# Tuning a helical minibinder against a CsbD family protein

The starting design was an 81-residue minibinder that laid its first and third helices along the long C-terminal helix of the target, a CsbD family protein from Bdellovibrionota.

Target sequence: MNEQTVKGKWTEIKGEIQKAWGNLTGDELEKTKGDATAISGLIQQKYGSKKEEVSEKLSGIFERFSDKVSDKAEQVKESLRESNRKN

Starting binder: STIAELVKELIEEARLILRLKSHKNSPQARSLRNQLRNTIDDITELLAALEAGDDDAVEELERALERLISVLKEFKKIRFQ

Modelled complex:
């Protein structure tokens, strides 16, 4: 498995984070290496926001992404089950 | 997209979730990260088997996807601390 797909999905998450906090740059987010604690710390430092406030917004973004992944997994599972039944 | 392409996307997306949830080392968080990692590894091997024409991998992949869904639901409960 190569890292290009992971980088593409990270770009999607960065976009959601940048929509929520418009002063964050892509370079700053890349330095976090996708580490949730580092992302939260960056936002708290740059905006002076409370940890709880940042955590709530980030959790929402991550939950939406996780929900999309879970829905896709359900779809693939059902497709496999239907394919297997035809045999 | 083919089923194989969708599974490849799932693997990469789940790896990203694993990185996004790489905070604190509570026993619960470590356990869920390990479960997610192991499930991703299993799905990766099963995808390779399916691409090689091993039709027996289909049922095992279904079960691994069920485990992925279950782990993701539990992993969502881990908030930033």

Nothing was tested at the bench: all structures and binding effects here are a model's predictions.

Binder Leu10, Ile17, Leu65 and Leu72 covered a hydrophobic stripe formed by target Phe65, Val69, Ala73 and Val76. Helix 1 also reached the target's N-terminal region, while binder Phe80, in the tail, sat against target Leu58 and Phe62. Each round mutated the template, meaning the best binder so far.

## Round 1: Glu12Ala and Leu20Ile

Computed binding went up with Glu12Ala and Leu20Ile, both in helix 1. Glu12 had rested on target Met1 and Thr5, whereas alanine met Thr5 and Val6, a reasonable setting for a methyl group. Ile20 kept leucine's contact with target Phe62 and added Ala36, including a hydrogen bond between backbones. Binder Glu9 also gained a salt bridge to target Lys9. Either mutation could have been responsible, and both entered the template.

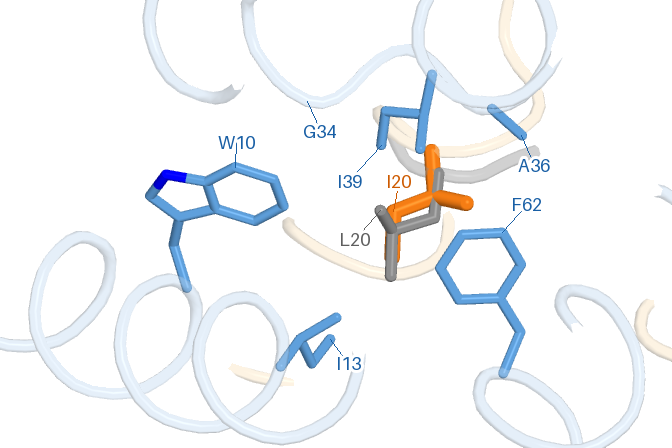
Leu20Ile near target Ala36 and Phe62, with the old side chain gray, the new one orange and target residues blue. Only one of the repeated predictions is pictured each time, with dashes for its possible hydrogen bonds; the text goes by what most predictions agree on, which may be fewer bonds.

## Round 2: Glu13Ser and Glu62Arg

Glu13Ser with Glu62Arg brought computed binding down, so the template stayed. Glu13 had formed salt bridges to target Lys9 and Lys72, and the short, neutral serine kept only the contacts with Phe65 and Val69. In helix 3, Arg62 gave up a hydrogen bond to the backbone of target Arg81 and put a like charge beside it. Both mutations plausibly worsened the electrostatic match.

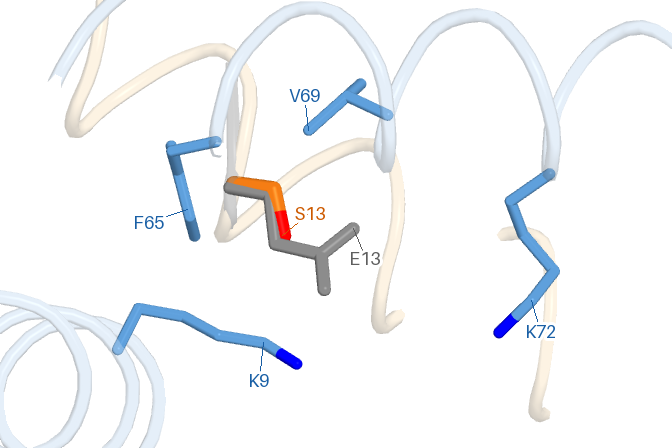
Glu13Ser with target Lys9, Phe65, Val69 and Lys72.

## Round 3: Ile17His, Glu62Gln and Gln81Asn

Together, Ile17His, Glu62Gln and Gln81Asn raised computed binding and were carried forward. His17 retained isoleucine's contacts with target Phe65, Ser66 and Val69 while hydrogen bonding to Ser66, which may suit this partly polar patch. Gln62 stayed on target Leu80 but left Arg81. At the binder's end, Asn81 exchanged a backbone hydrogen bond to target Thr37 for contact with Lys51. The individual contributions were not separated.

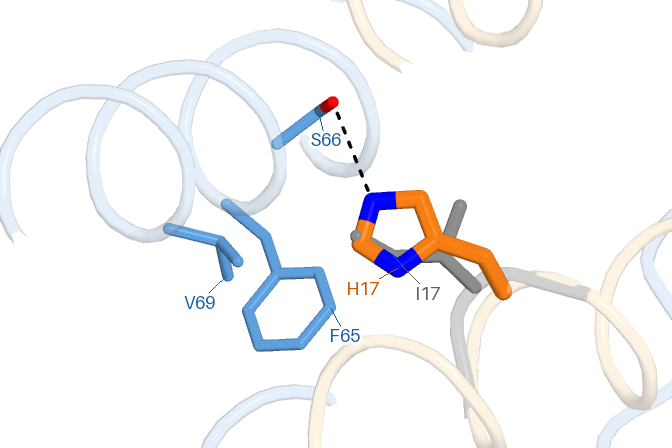
Ile17His beside target Phe65, Ser66 and Val69.

## Round 4: Ala12Asp and Leu72Lys

Computed binding fell sharply with Ala12Asp and Leu72Lys, and neither was kept. Asp12 left target Thr5 and hydrogen bonded to the backbone of Asn2. Binder Lys72 still touched target Val69 and added hydrogen bonds to Ser66. However, binder Leu6 and Leu10 lost target Val76 and Val69, respectively. The new bonds probably could not repay the lost packing and the cost of placing charges against valines.

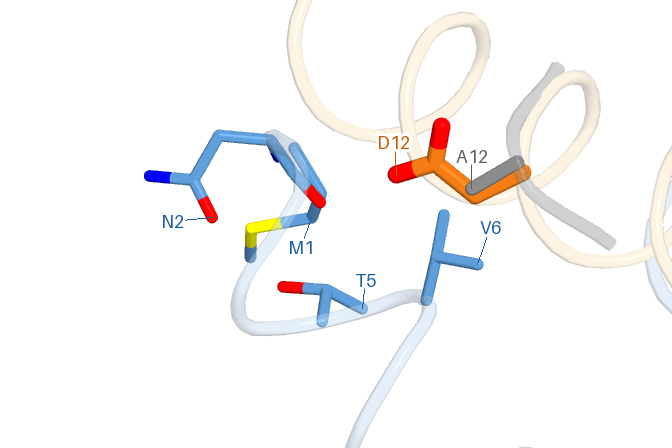
Ala12Asp among target Met1, Asn2, Thr5 and Val6.

## Round 5: Ala12His and Asn81Asp

Ala12His plus Asn81Asp sent computed binding far down, leaving the template unchanged. Where alanine had nestled against target Thr5 and Val6, histidine found no stable partner, suggesting that a small residue fitted better. Asp81 swapped target Lys51 for a hydrogen bond to Ser55, and binder Ser22 lost its bond to target Asp35.

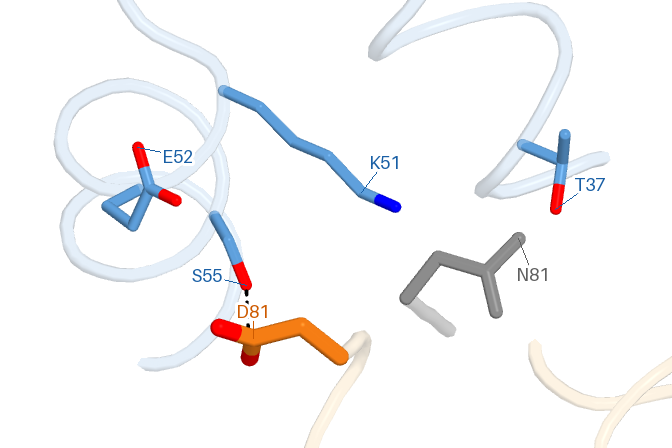
Asn81Asp near target Lys51, Glu52 and Ser55.

## Round 6: Leu6Met and Leu10Met

Leu6Met and Leu10Met produced a large drop in computed binding and were discarded. Met6 kept target Val76 and added Gln75. Met10 held only target Lys72 and Ala73, whereas leucine had also spanned Val69 and Val76. Binder Glu13 and His17 lost target Val69 too. Methionine is hydrophobic, but its flexible, unbranched chain may have seated helix 1 less well.

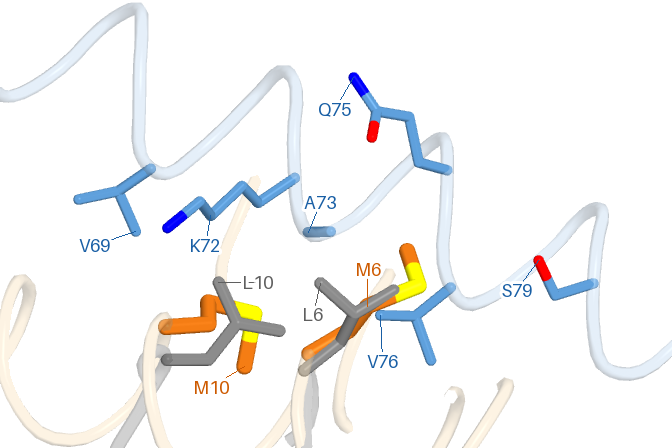
Leu6Met and Leu10Met facing target Val69, Lys72, Ala73 and Val76.

## Round 7: Lys8Met, Glu13Asp and Lys76Val

With Lys8Met, Glu13Asp and Lys76Val, computed binding went down steeply, and the template stood. The variant could not be placed reliably on the target, so its contacts were unknown. Binder Lys8 had lacked a steady partner, but Glu13 had paired with target Lys9 and Lys72, and binder Lys76 with target Asp67. Disruption of those salt bridges is a reasonable guess.

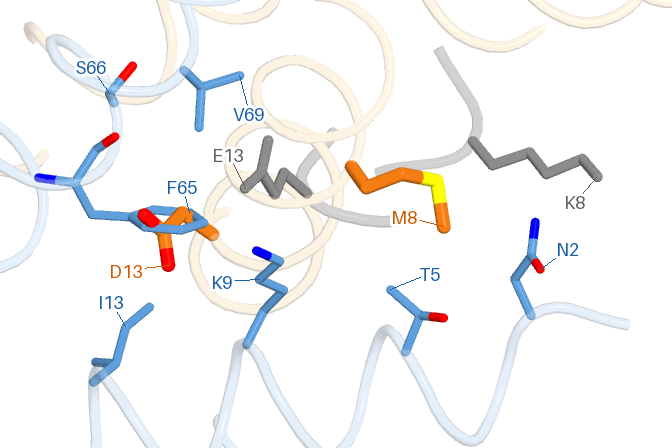
Glu13Asp and Lys8Met, overlaid on the template's pose, near target Thr5, Lys9 and Phe65.

## Round 8: Leu10Ile, Leu61Ala and Ile69Arg

Leu10Ile, Leu61Ala and Ile69Arg lowered computed binding greatly and were dropped. Ile10 no longer reached target Val69, and Ala61 only grazed target Leu80, which leucine had covered. Arg69, replacing an isoleucine against target Ala73 and Glu74, made a salt bridge to Glu74 but approached the positive Lys77. Thinner packing and repulsion may have outweighed that bridge.

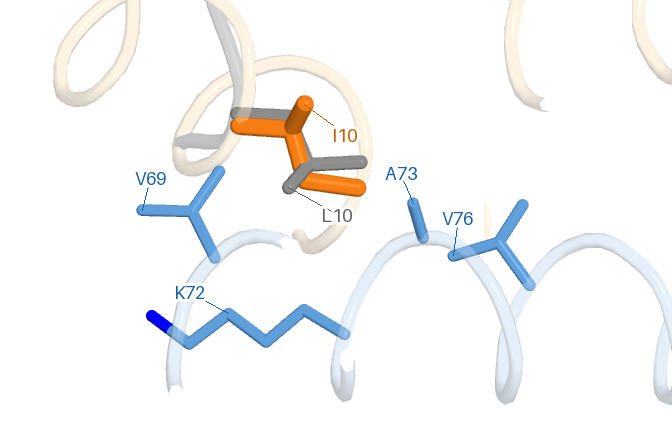
Leu10Ile with target Val69, Lys72, Ala73 and Val76.

## Round 9: His23Ser and Phe80Leu

Two loop mutations, His23Ser and Phe80Leu, moved computed binding up and joined the template. His23 had hydrogen bonded to target Asp35. Serine engaged it through both backbone and side chain and also bonded to target Thr37, so its compact hydroxyl seemed well suited here. Leu80 preserved phenylalanine's contacts with target Ala36, Leu58, Ser59 and Phe62 while shedding Thr37, Ser40 and Ser55. That patch apparently did not require an aromatic ring.

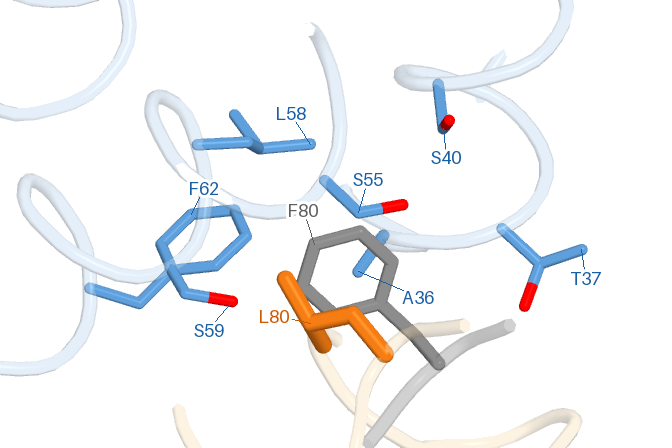
Phe80Leu against target Ala36, Leu58, Ser59 and Phe62.

## Round 10: Leu16Met and Glu66Asp

Computed binding dropped heavily after Leu16Met and Glu66Asp, so both were set aside. Leu16 had touched target Lys9, Trp10, Ile13 and Phe65, while methionine retained only Trp10 and Phe65. Binder Leu6 and Leu10 also came off target Val76. Asp66 preserved the salt bridge to target Lys77, so the visible losses lay in helix 1.

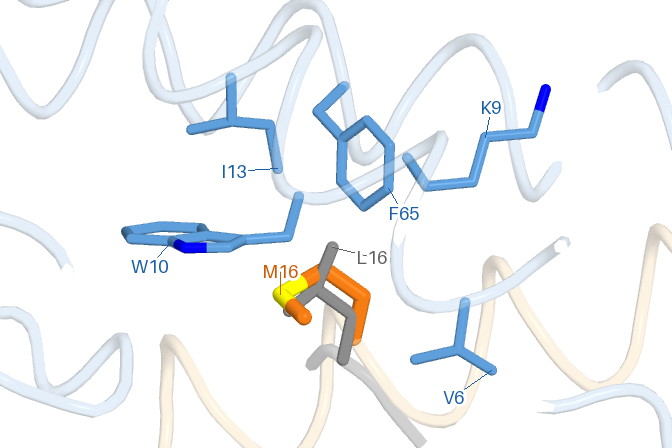
Leu16Met among target Lys9, Trp10, Ile13 and Phe65.

## Round 11: Leu16Met and Leu68Phe

Pairing Leu16Met with Leu68Phe also took computed binding far down, and the template held. Leu68 had only brushed target Ala73, and the larger ring settled on Val69 and Ala73. Yet Met16 again missed target Ile13, binder Leu6 lost target Val76, and binder Glu9 lost target Lys9. Added contact from helix 3 seemingly did not compensate.

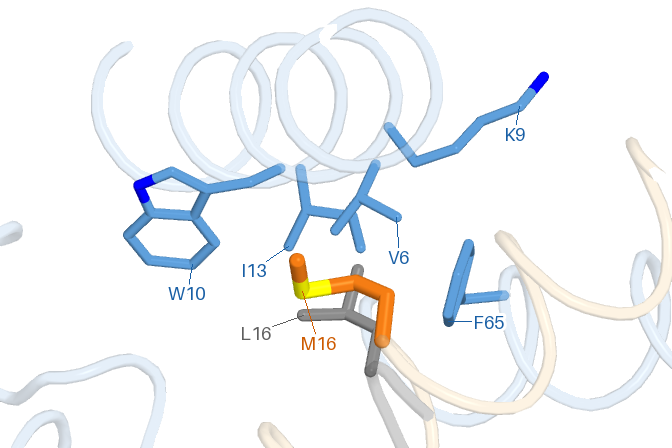
Leu16Met with target Val6, Lys9, Trp10, Ile13 and Phe65.

## Round 12: Glu5Arg and Ile69Met

Glu5Arg and Ile69Met left computed binding essentially unchanged and were not adopted. Binder position 5 had no lasting target contact with either charge. Met69 kept isoleucine's contacts with target Ala73 and Glu74 and added Ser70 and Lys77. Touching more residues brought no clear predicted benefit.

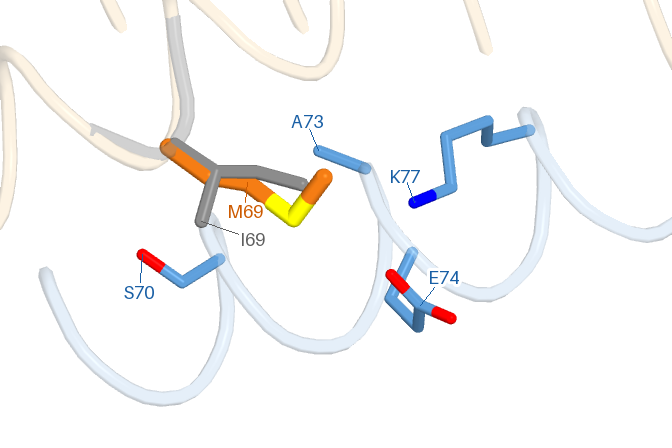
Ile69Met alongside target Ser70, Ala73, Glu74 and Lys77.

## Round 13: Arg15Met, Val58Ala and Glu66Tyr

Arg15Met, Val58Ala and Glu66Tyr cut computed binding severely, and none was retained. Met15 just skimmed target Asn2 and Val6, where arginine had made no steady contact. Ala58 lost valine's contact with target Leu80 and scarcely reached Asn84. Tyr66 lay against target Lys77 but, being neutral, lost the salt bridge. Helix 3 appeared to give up useful interactions for little return.

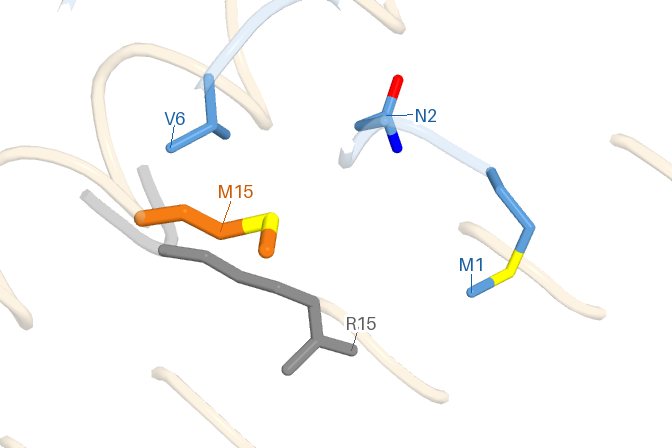
Arg15Met near target Met1, Asn2 and Val6.

## Round 14: Ala14Gly and Leu16Met

Computed binding went down markedly with Ala14Gly and Leu16Met, and the template remained. Neither residue at binder position 14 steadily touched the target, although glycine can destabilize a helix. Met16 lost target Lys9 and Ile13. Three large drops with different partners made Leu16Met a strong suspect, though it had not been tried alone.

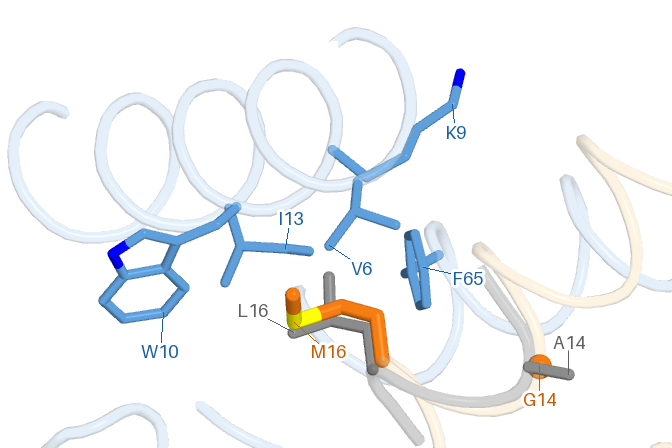
Leu16Met and Ala14Gly with target Lys9, Trp10, Ile13 and Phe65.

## Round 15: Ile20Thr and Leu65Phe

Ile20Thr with Leu65Phe drove computed binding far down, and both were rejected. No dependable bound arrangement emerged, so there were no new contacts to explain it. Threonine may have been too polar to replace isoleucine against target Phe62 and Phe65. The binder's new phenylalanine may have been too bulky for leucine's place against target Val76 and Lys77.

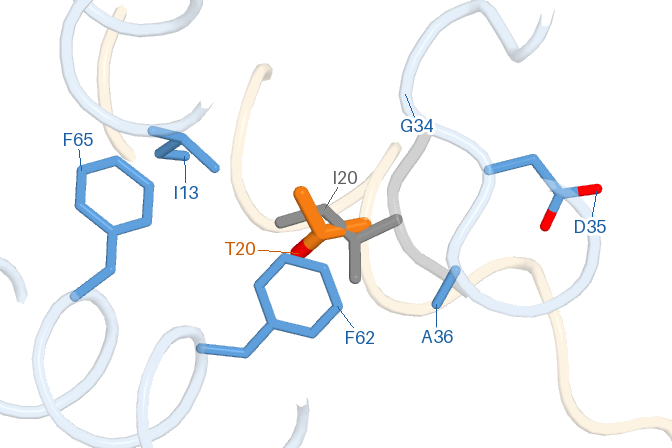
Ile20Thr near target Ala36, Phe62 and Phe65.

## Round 16: Ile3Thr, Leu16Phe and Ser23Ala

After Ile3Thr, Leu16Phe and Ser23Ala, computed binding fell a long way, and the template was kept. Thr3 maintained contact with target Ser79 and Leu80, adding a hydrogen bond to Ser79. Phe16 kept target Ile13 and gained Val6 but lost Phe65. Ala23, lacking a hydroxyl, let go of target Asp35 and Thr37. Only leucine at binder position 16 had spanned both target Ile13 and Phe65, which may explain why its replacements fared poorly.

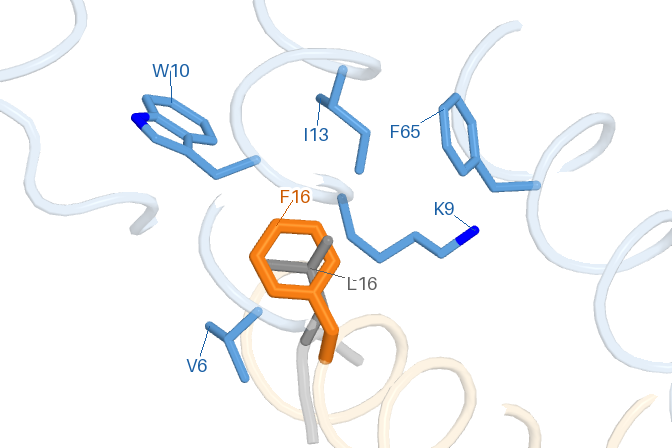
Leu16Phe among target Val6, Trp10, Ile13 and Phe65.

## The resulting design

The best design was the round 9 template, with computed binding far above the start and a confidently predicted interface. It carried Glu12Ala, Ile17His, Leu20Ile, His23Ser, Glu62Gln, Phe80Leu and Gln81Asn.

Final binder: STIAELVKELIAEARLHLRIKSSKNSPQARSLRNQLRNTIDDITELLAALEAGDDDAVEELQRALERLISVLKEFKKIRLN

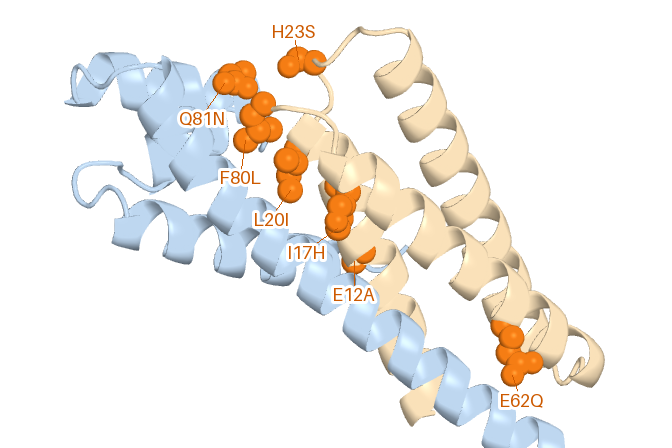
The final complex, with the target pale blue, the binder pale orange and the mutated side chains as orange spheres.

## What this target wants from a binder

Mutations always came in groups, so preferences at single positions are inferences. The predictions favored branched hydrophobic residues at the center: binder Leu10 across target Val69 and Val76, binder Leu16 between target Ile13 and Phe65, and binder Ile20 and Leu80 around target Phe62. On helix 3, Val58, Leu61 and Leu65 covered the target's Val76 to Asn84 stretch.

Around that core, they favored complementary charges: binder Glu9 and Glu13 for target Lys9 and Lys72, binder Glu66 for target Lys77, and binder Lys76 for target Asp67. They also favored a small residue at binder position 12, histidine at 17 to bond with target Ser66, and serine at 23 for target Asp35 and Thr37.

The predictions argued against replacing binder Leu10 or Leu16 even with similar hydrophobic residues, trimming helix 3 contacts to alanine, removing salt bridges, or placing charges against hydrophobic patches or like charges. Variants that loosened helix 1's packing on target Val69 or Val76 had lower computed binding, whatever contacts they gained elsewhere.